The target was a bacterial glycoside hydrolase family 19 catalytic domain-containing protein, or possibly one domain of it.

Target sequence: MSEDALIAIMAKGDSSTIKIYLALLKTALTKYQISTPLRVAHFLAQVGHESLSFRYTRELASGAAYEGRKDLGNTQKGDGIRFKGRGLIQITGRDNYAKYGTYAKLDLLKKGNEELIANTSKYALDVALWFWDSRKLNSHADADDLRAITRRVNGGYNGLDDRKDYLDRAKFFLLS

Starting minibinder: MSETEKSPLYQALKKAVREKLGYELSPSAFDLSDKTTLAPIFRKPDALGEDLSGFPQYREALA

Nothing was tested at the bench; all structures and effects on binding were computed predictions.

Step 1 made the mutation I41V in the binder's second helix, where Ile41 rested against the target's Phe172. The variant was predicted to bind much more weakly than the starting design and could not be placed reliably on the target. Valine is only one carbon smaller, which suggested that the full reach of isoleucine was needed to meet the ring.

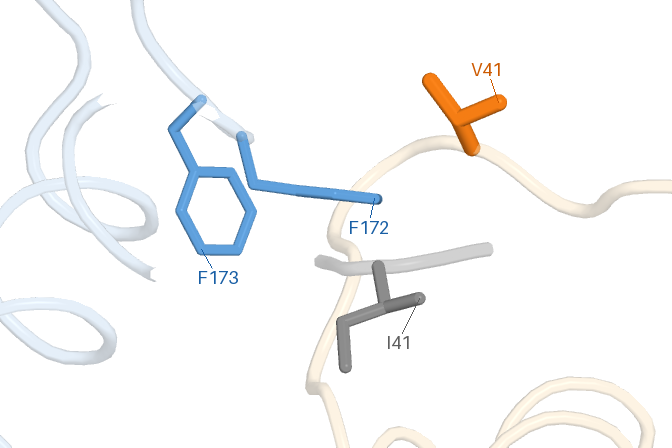
I41V laid onto the earlier pose, with the old side chain in gray, the new one in orange, and target Phe172 and Phe173 in blue. Here and below, any dashes link polar atoms that lie close in one sampled model; some don't hold up in repeat predictions, and the text doesn't count them.

Step 2 tried A29S in a binder loop, where the backbone of Ala29 hydrogen-bonded to target Arg169. This was predicted to be severely damaging, and no convincing complex formed. Serine can offer the same backbone bond, so its added hydroxyl may have been awkward to accommodate or may have altered the loop's preferred shape.

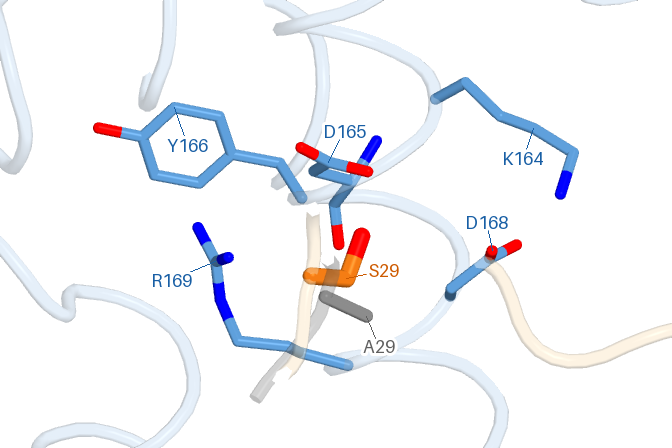
A29S overlaid on the earlier pose, near target Asp165, Asp168 and Arg169.

Step 3, Y23E+F30M, replaced two aromatic loop residues. Binder Tyr23 had hydrogen-bonded to the target backbone at Asp168 and Phe172 and leaned on Asp168 and Lys171, while binder Phe30 lay against target Arg169, Phe172 and Phe173. Much weaker binding was predicted, with no dependable binding mode. Losing either ring could have been responsible, as could bringing a negative charge near the target's Asp168.

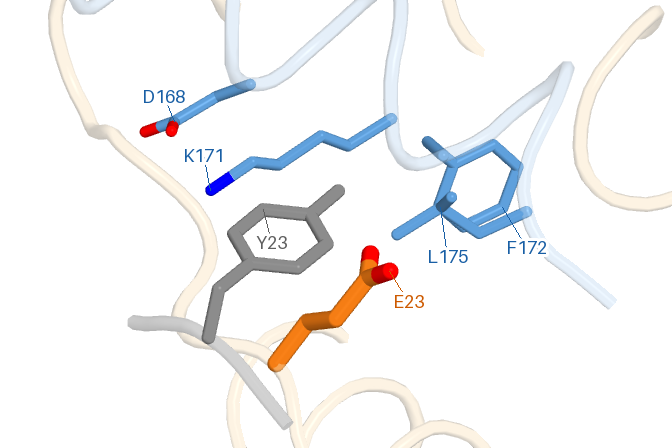
Y23E overlaid on the earlier pose, with target Asp168, Lys171, Phe172 and Leu175.

Step 4 was L25N+K44F. Leu25, in the binder loop, only grazed target Asp168; Lys44, in the second helix, lay along target Phe172 and hydrogen-bonded to the target backbone at Phe172 and Leu175. The pair was predicted to be highly damaging, leaving the binder's position uncertain. Phenylalanine's side chain cannot donate those bonds, a plausible cause, although the asparagine may also have contributed.

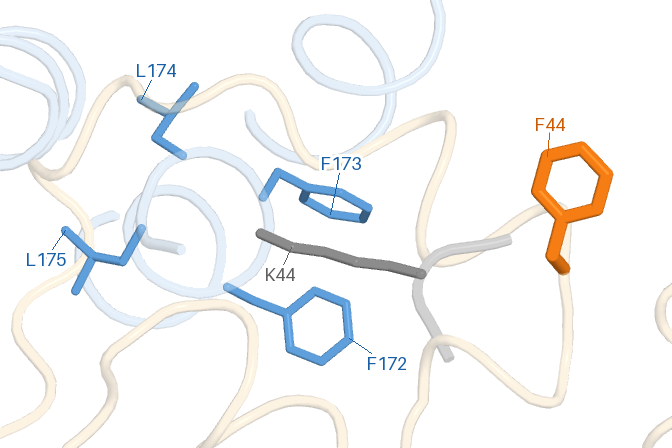
K44F superimposed on the earlier pose, beside target Phe172, Phe173, Leu174 and Leu175.

Step 5, L13R+L25I, changed Leu13, which touched target Phe172 from the binder's first helix, along with the loop leucine near target Asp168. The variant was predicted to bind far more weakly, and its contacts could not be assigned. Putting a charge into the nonpolar surroundings of Phe172 seemed the likelier problem, but neither mutation was tried alone.

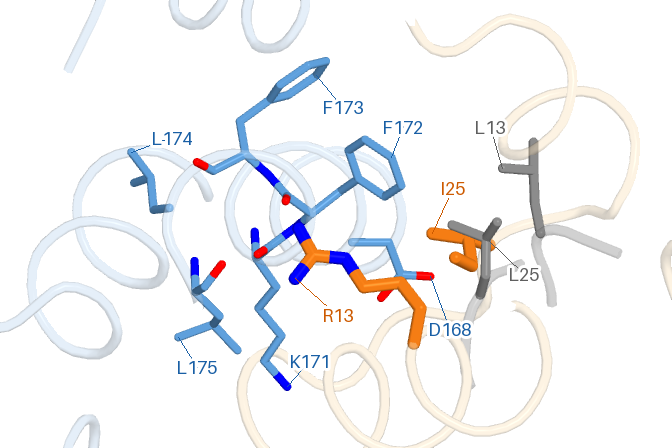
L13R+L25I on the earlier pose, with target Asp168 and Lys171 through Leu175.

Step 6 introduced S28D+I41H. In the binder loop, Ser28 had hydrogen-bonded to target Asp165, and binder Ile41 had met target Phe172. The combination was predicted to be very damaging and gave no trustworthy arrangement, so the starting design remained the current lead. The new aspartate may have repelled Asp165, and histidine was probably a poor substitute for an aliphatic side chain against the ring.

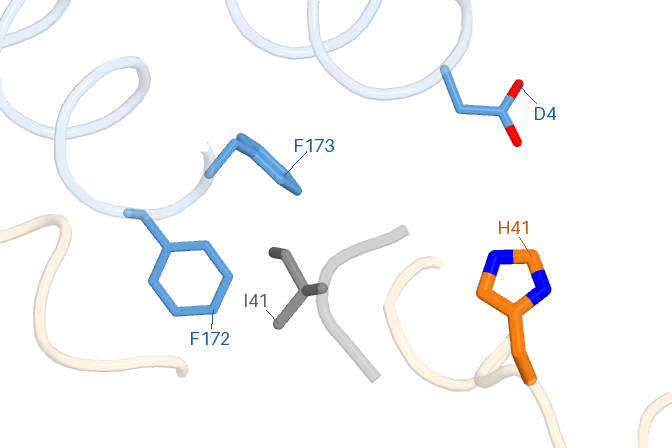
I41H laid onto the earlier pose, among target Asp4, Phe172 and Phe173.

Step 7 made P40A+K44R in the binder's second helix. Pro40 had sat against target Phe173, and Lys44 had bonded to the target backbone at Phe172 and Leu175. This variant was predicted to bind more tightly and became the current lead. Ala40 touched target Asp4 as well as Phe173, while Arg44 kept the lysine's hydrogen bonds and its contact with Phe172. Elsewhere, binder Tyr23 gained contact with target Leu175, but hydrogen bonds were lost from the binder's Glu24 backbone to target Lys164 and from binder Ser26 to target Asp165. Arginine may have reached the backbone carbonyls more comfortably, or alanine may have suited the helix better; their contributions could not be separated.

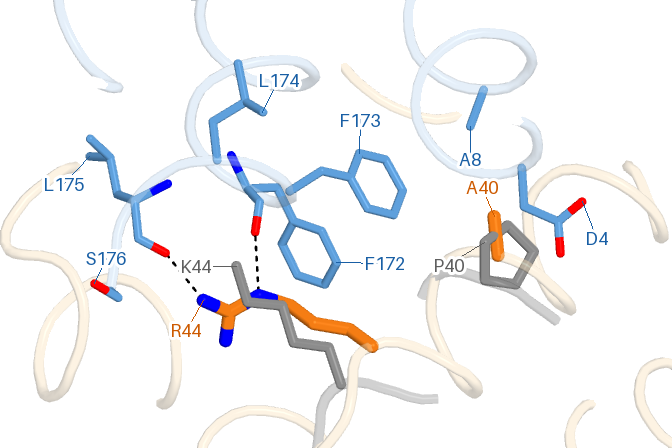
P40A+K44R with target Asp4, Ala8 and Phe172 through Ser176.

Step 8 applied A29L+F30R to the loop of the new lead. Ala29 had bonded through its backbone to target Arg169, and Phe30 had nestled among target Arg169, Phe172 and Phe173. The mutations were predicted to be strongly damaging, with no reliable docking. An arginine at position 30 would remove aromatic packing and set a positive charge beside the target's own, though the larger residue at 29 could also have mattered.

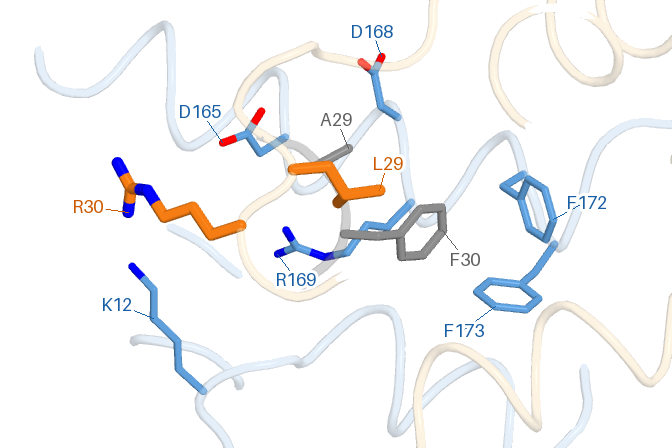
A29L+F30R on the earlier pose, with target residues including Arg169, Phe172 and Phe173.

Step 9, S28N+A29D, altered the neighboring binder residues that hydrogen-bonded to target Asp165 and Arg169, respectively. Predicted binding was much weaker than for the current lead, and the interface was left unresolved. Although an aspartate might pair with Arg169, it would also lie near the target's acidic Asp165 and Asp168. Asparagine may also have failed to reproduce the serine's bond.

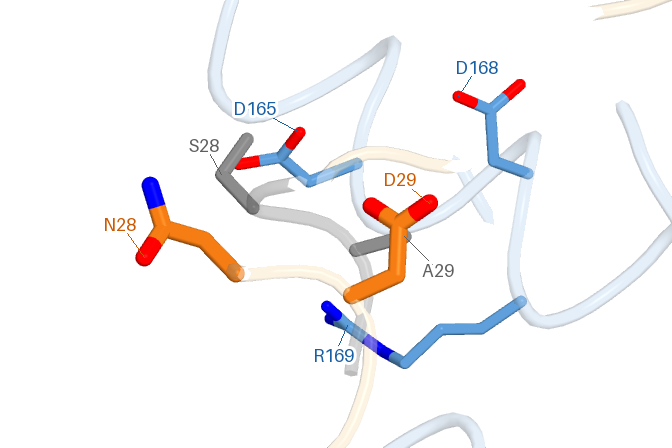
S28N+A29D beside target Asp165, Asp168 and Arg169.

Step 10 was A29Y+A40L, enlarging the binder alanine next to target Arg169 and the one touching target Asp4 and Phe173. This was predicted to be severely damaging, and no clear bound structure emerged. Crowding at either site was a reasonable explanation.

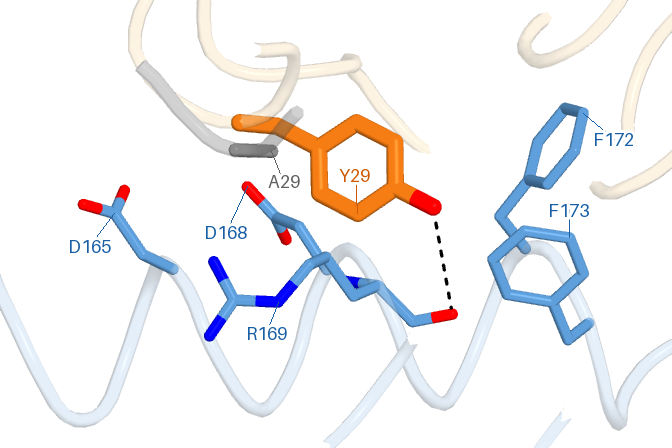
A29Y with target Asp165, Asp168, Arg169, Phe172 and Phe173.

Step 11 tried P45V in the binder's second helix, where Pro45 had no consistent contact with the target. The mutation was predicted to be advantageous and joined P40A+K44R in the current lead. Val45 only brushed target Phe172, while binder Arg44 gained contact with target Phe173 and binder Leu48 lost its contact with Phe172. Valine's own contact explained little. Proline lacks a backbone NH and restricts helix geometry, so removing it may have let the neighboring arginine settle better.

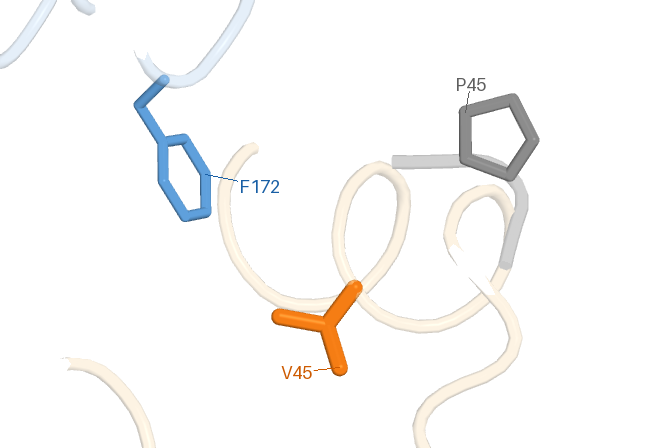
P45V near target Phe172, with the old binder laid onto the new pose.

Step 12 made L25N+R44I. Binder Leu25 had skimmed target Asp168, and binder Arg44 had bonded to the target backbone at Phe172 and Leu175 while lying against Phe172 and Phe173. The variant was predicted to bind far more weakly and found no credible placement. As in step 4, this was consistent with a need for a hydrogen-bond donor at position 44, but both variants also carried L25N, so the cause stayed uncertain.

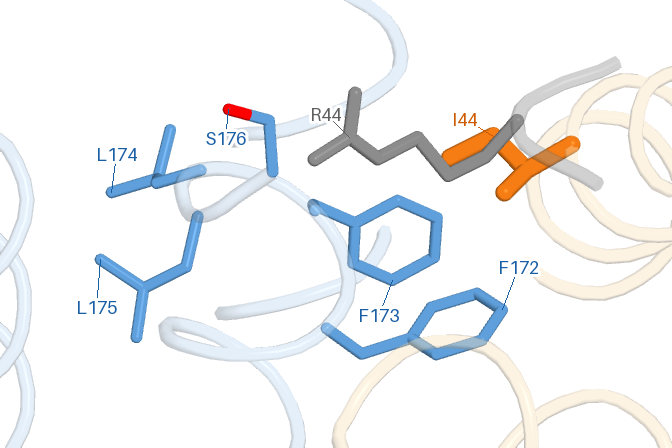
R44I alongside target Phe172 through Ser176.

Step 13 combined L21F+A29Q. From the binder's first helix, Leu21 had touched target Phe172, Leu175 and Ser176, while Ala29 in the loop had its backbone bond to target Arg169. Together they were predicted to be highly damaging. Phe21 still met Phe172 and Leu175 but not Ser176, and Gln29 lay against target Asp168 and Arg169 without the backbone bond. Binder Arg44 added a bond to the backbone of target Phe173, but binder Tyr23 lost its packing on target Lys171 and Phe172 and its bond to the Phe172 backbone. One or both larger side chains probably displaced the tyrosine.

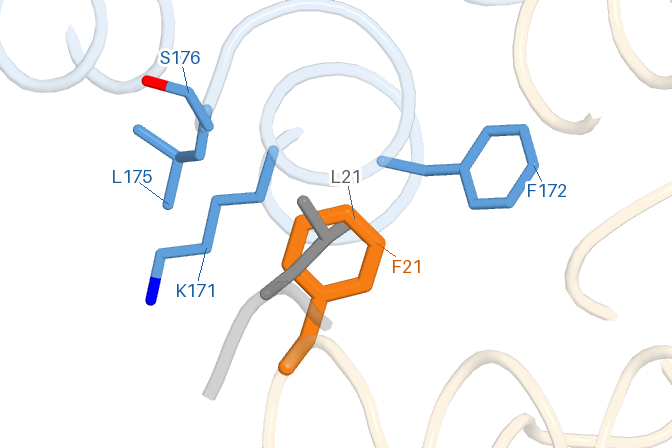
L21F with target Lys171, Phe172, Leu175 and Ser176.

Step 14, K20M+A29Y, changed a first-helix lysine that lightly touched target Ser176 and the loop alanine bonded to target Arg169. The model predicted much weaker binding and could not position the binder with confidence. Since Lys20 made so little contact, the tyrosine's bulk was the more probable cause.

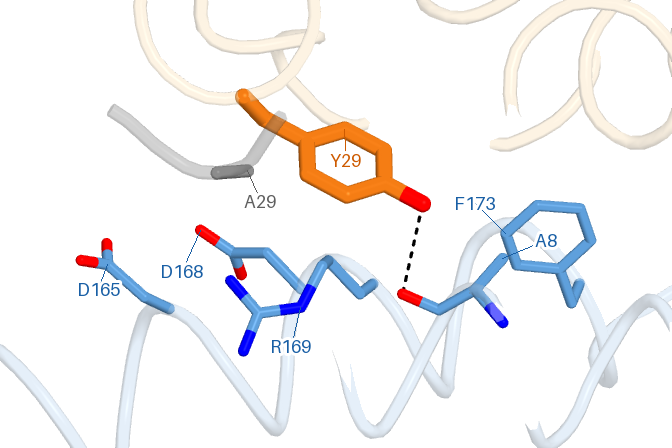
A29Y among target Ala8, Asp165, Asp168, Arg169 and Phe173.

Step 15 placed L25F+A29P in the binder loop, where Leu25 had marginal contact with target Asp168 and Ala29 bonded to target Arg169. The pair was predicted to be very damaging. Phe25 reached target Phe172, and Pro29 kept the backbone bond while pressing on target Asp165 and Arg169. However, binder Leu21 came away from target Phe172 and Leu175, and binder Tyr23 lost its bond to the backbone of target Asp168. The new contacts apparently came at the expense of more valuable ones.

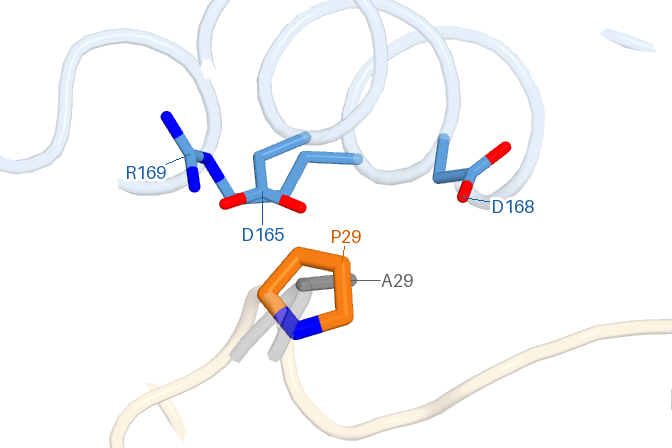
A29P next to target Asp165, Asp168 and Arg169.

Step 16 tested A29L alone, again replacing the alanine whose backbone bonded to target Arg169. It was predicted to bind much more weakly than the current lead. Leu29 touched target Ala8, Arg169 and Phe172 but lacked the backbone bond. Binder Leu25, Thr37 and Ile41 gained contacts with target Phe172, Ala8 and Phe173, respectively, yet binder Leu21 and Tyr23 suffered the same losses as in step 15. Extra bulk at position 29 therefore seemed sufficient to shift the binder out of its preferred fit, and added packing did not compensate.

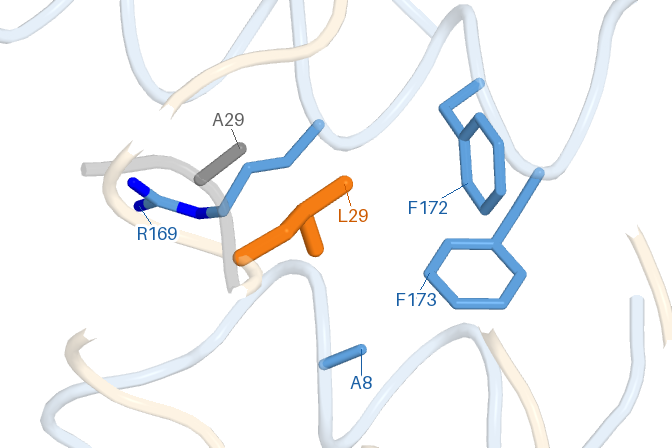
A29L with target Ala8, Arg169, Phe172 and Phe173, the old binder laid onto the new pose.

The best design overall came from step 11. It carried P40A+K44R+P45V and was predicted to bind much more tightly than the starting design, with a confidently modelled interface.

Final sequence: MSETEKSPLYQALKKAVREKLGYELSPSAFDLSDKTTLAAIFRRVDALGEDLSGFPQYREALA

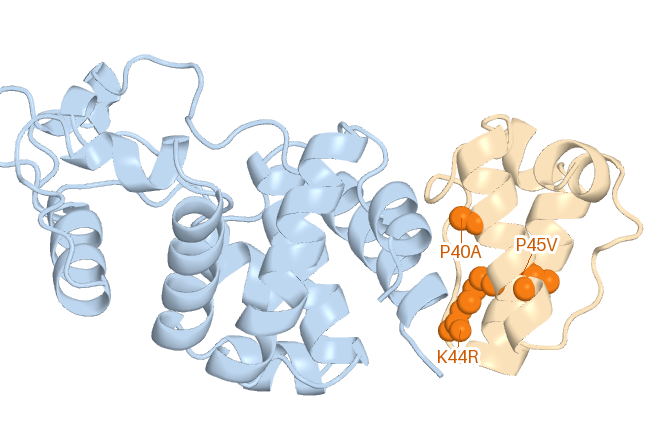
The final complex, with the target in pale blue, the binder in pale orange and the side chains changed from the start as orange spheres.

The predictions favored a binder that enclosed the target's Phe172 with nonpolar and aromatic side chains, supplied here by Leu13, Val17, Leu21, Tyr23, Phe30 and Ile41, while its Phe30 and Ala40 covered target Phe173. Polar contacts bordered this patch. Binder Tyr23 and Arg44 hydrogen-bonded to the target backbone, binder Ser28 bonded to target Asp165, the binder backbone at Ser26 and Ala29 engaged target Asp168 and Arg169, and binder Arg43 formed a salt bridge with target Asp4.

On the binder, the preferred pattern was alanine at 29, isoleucine at 41, a long hydrogen-bond donor at 44, and alanine and valine in place of the prolines at 40 and 45. The clearest things to avoid were enlarging residue 29, even to serine, and shortening residue 41. With less certainty, because the mutations came in pairs, the predictions also disfavored new charges around target Phe172, acidic residues facing target Asp165 and Asp168, and loss of the binder's aromatic rings at 23 and 30.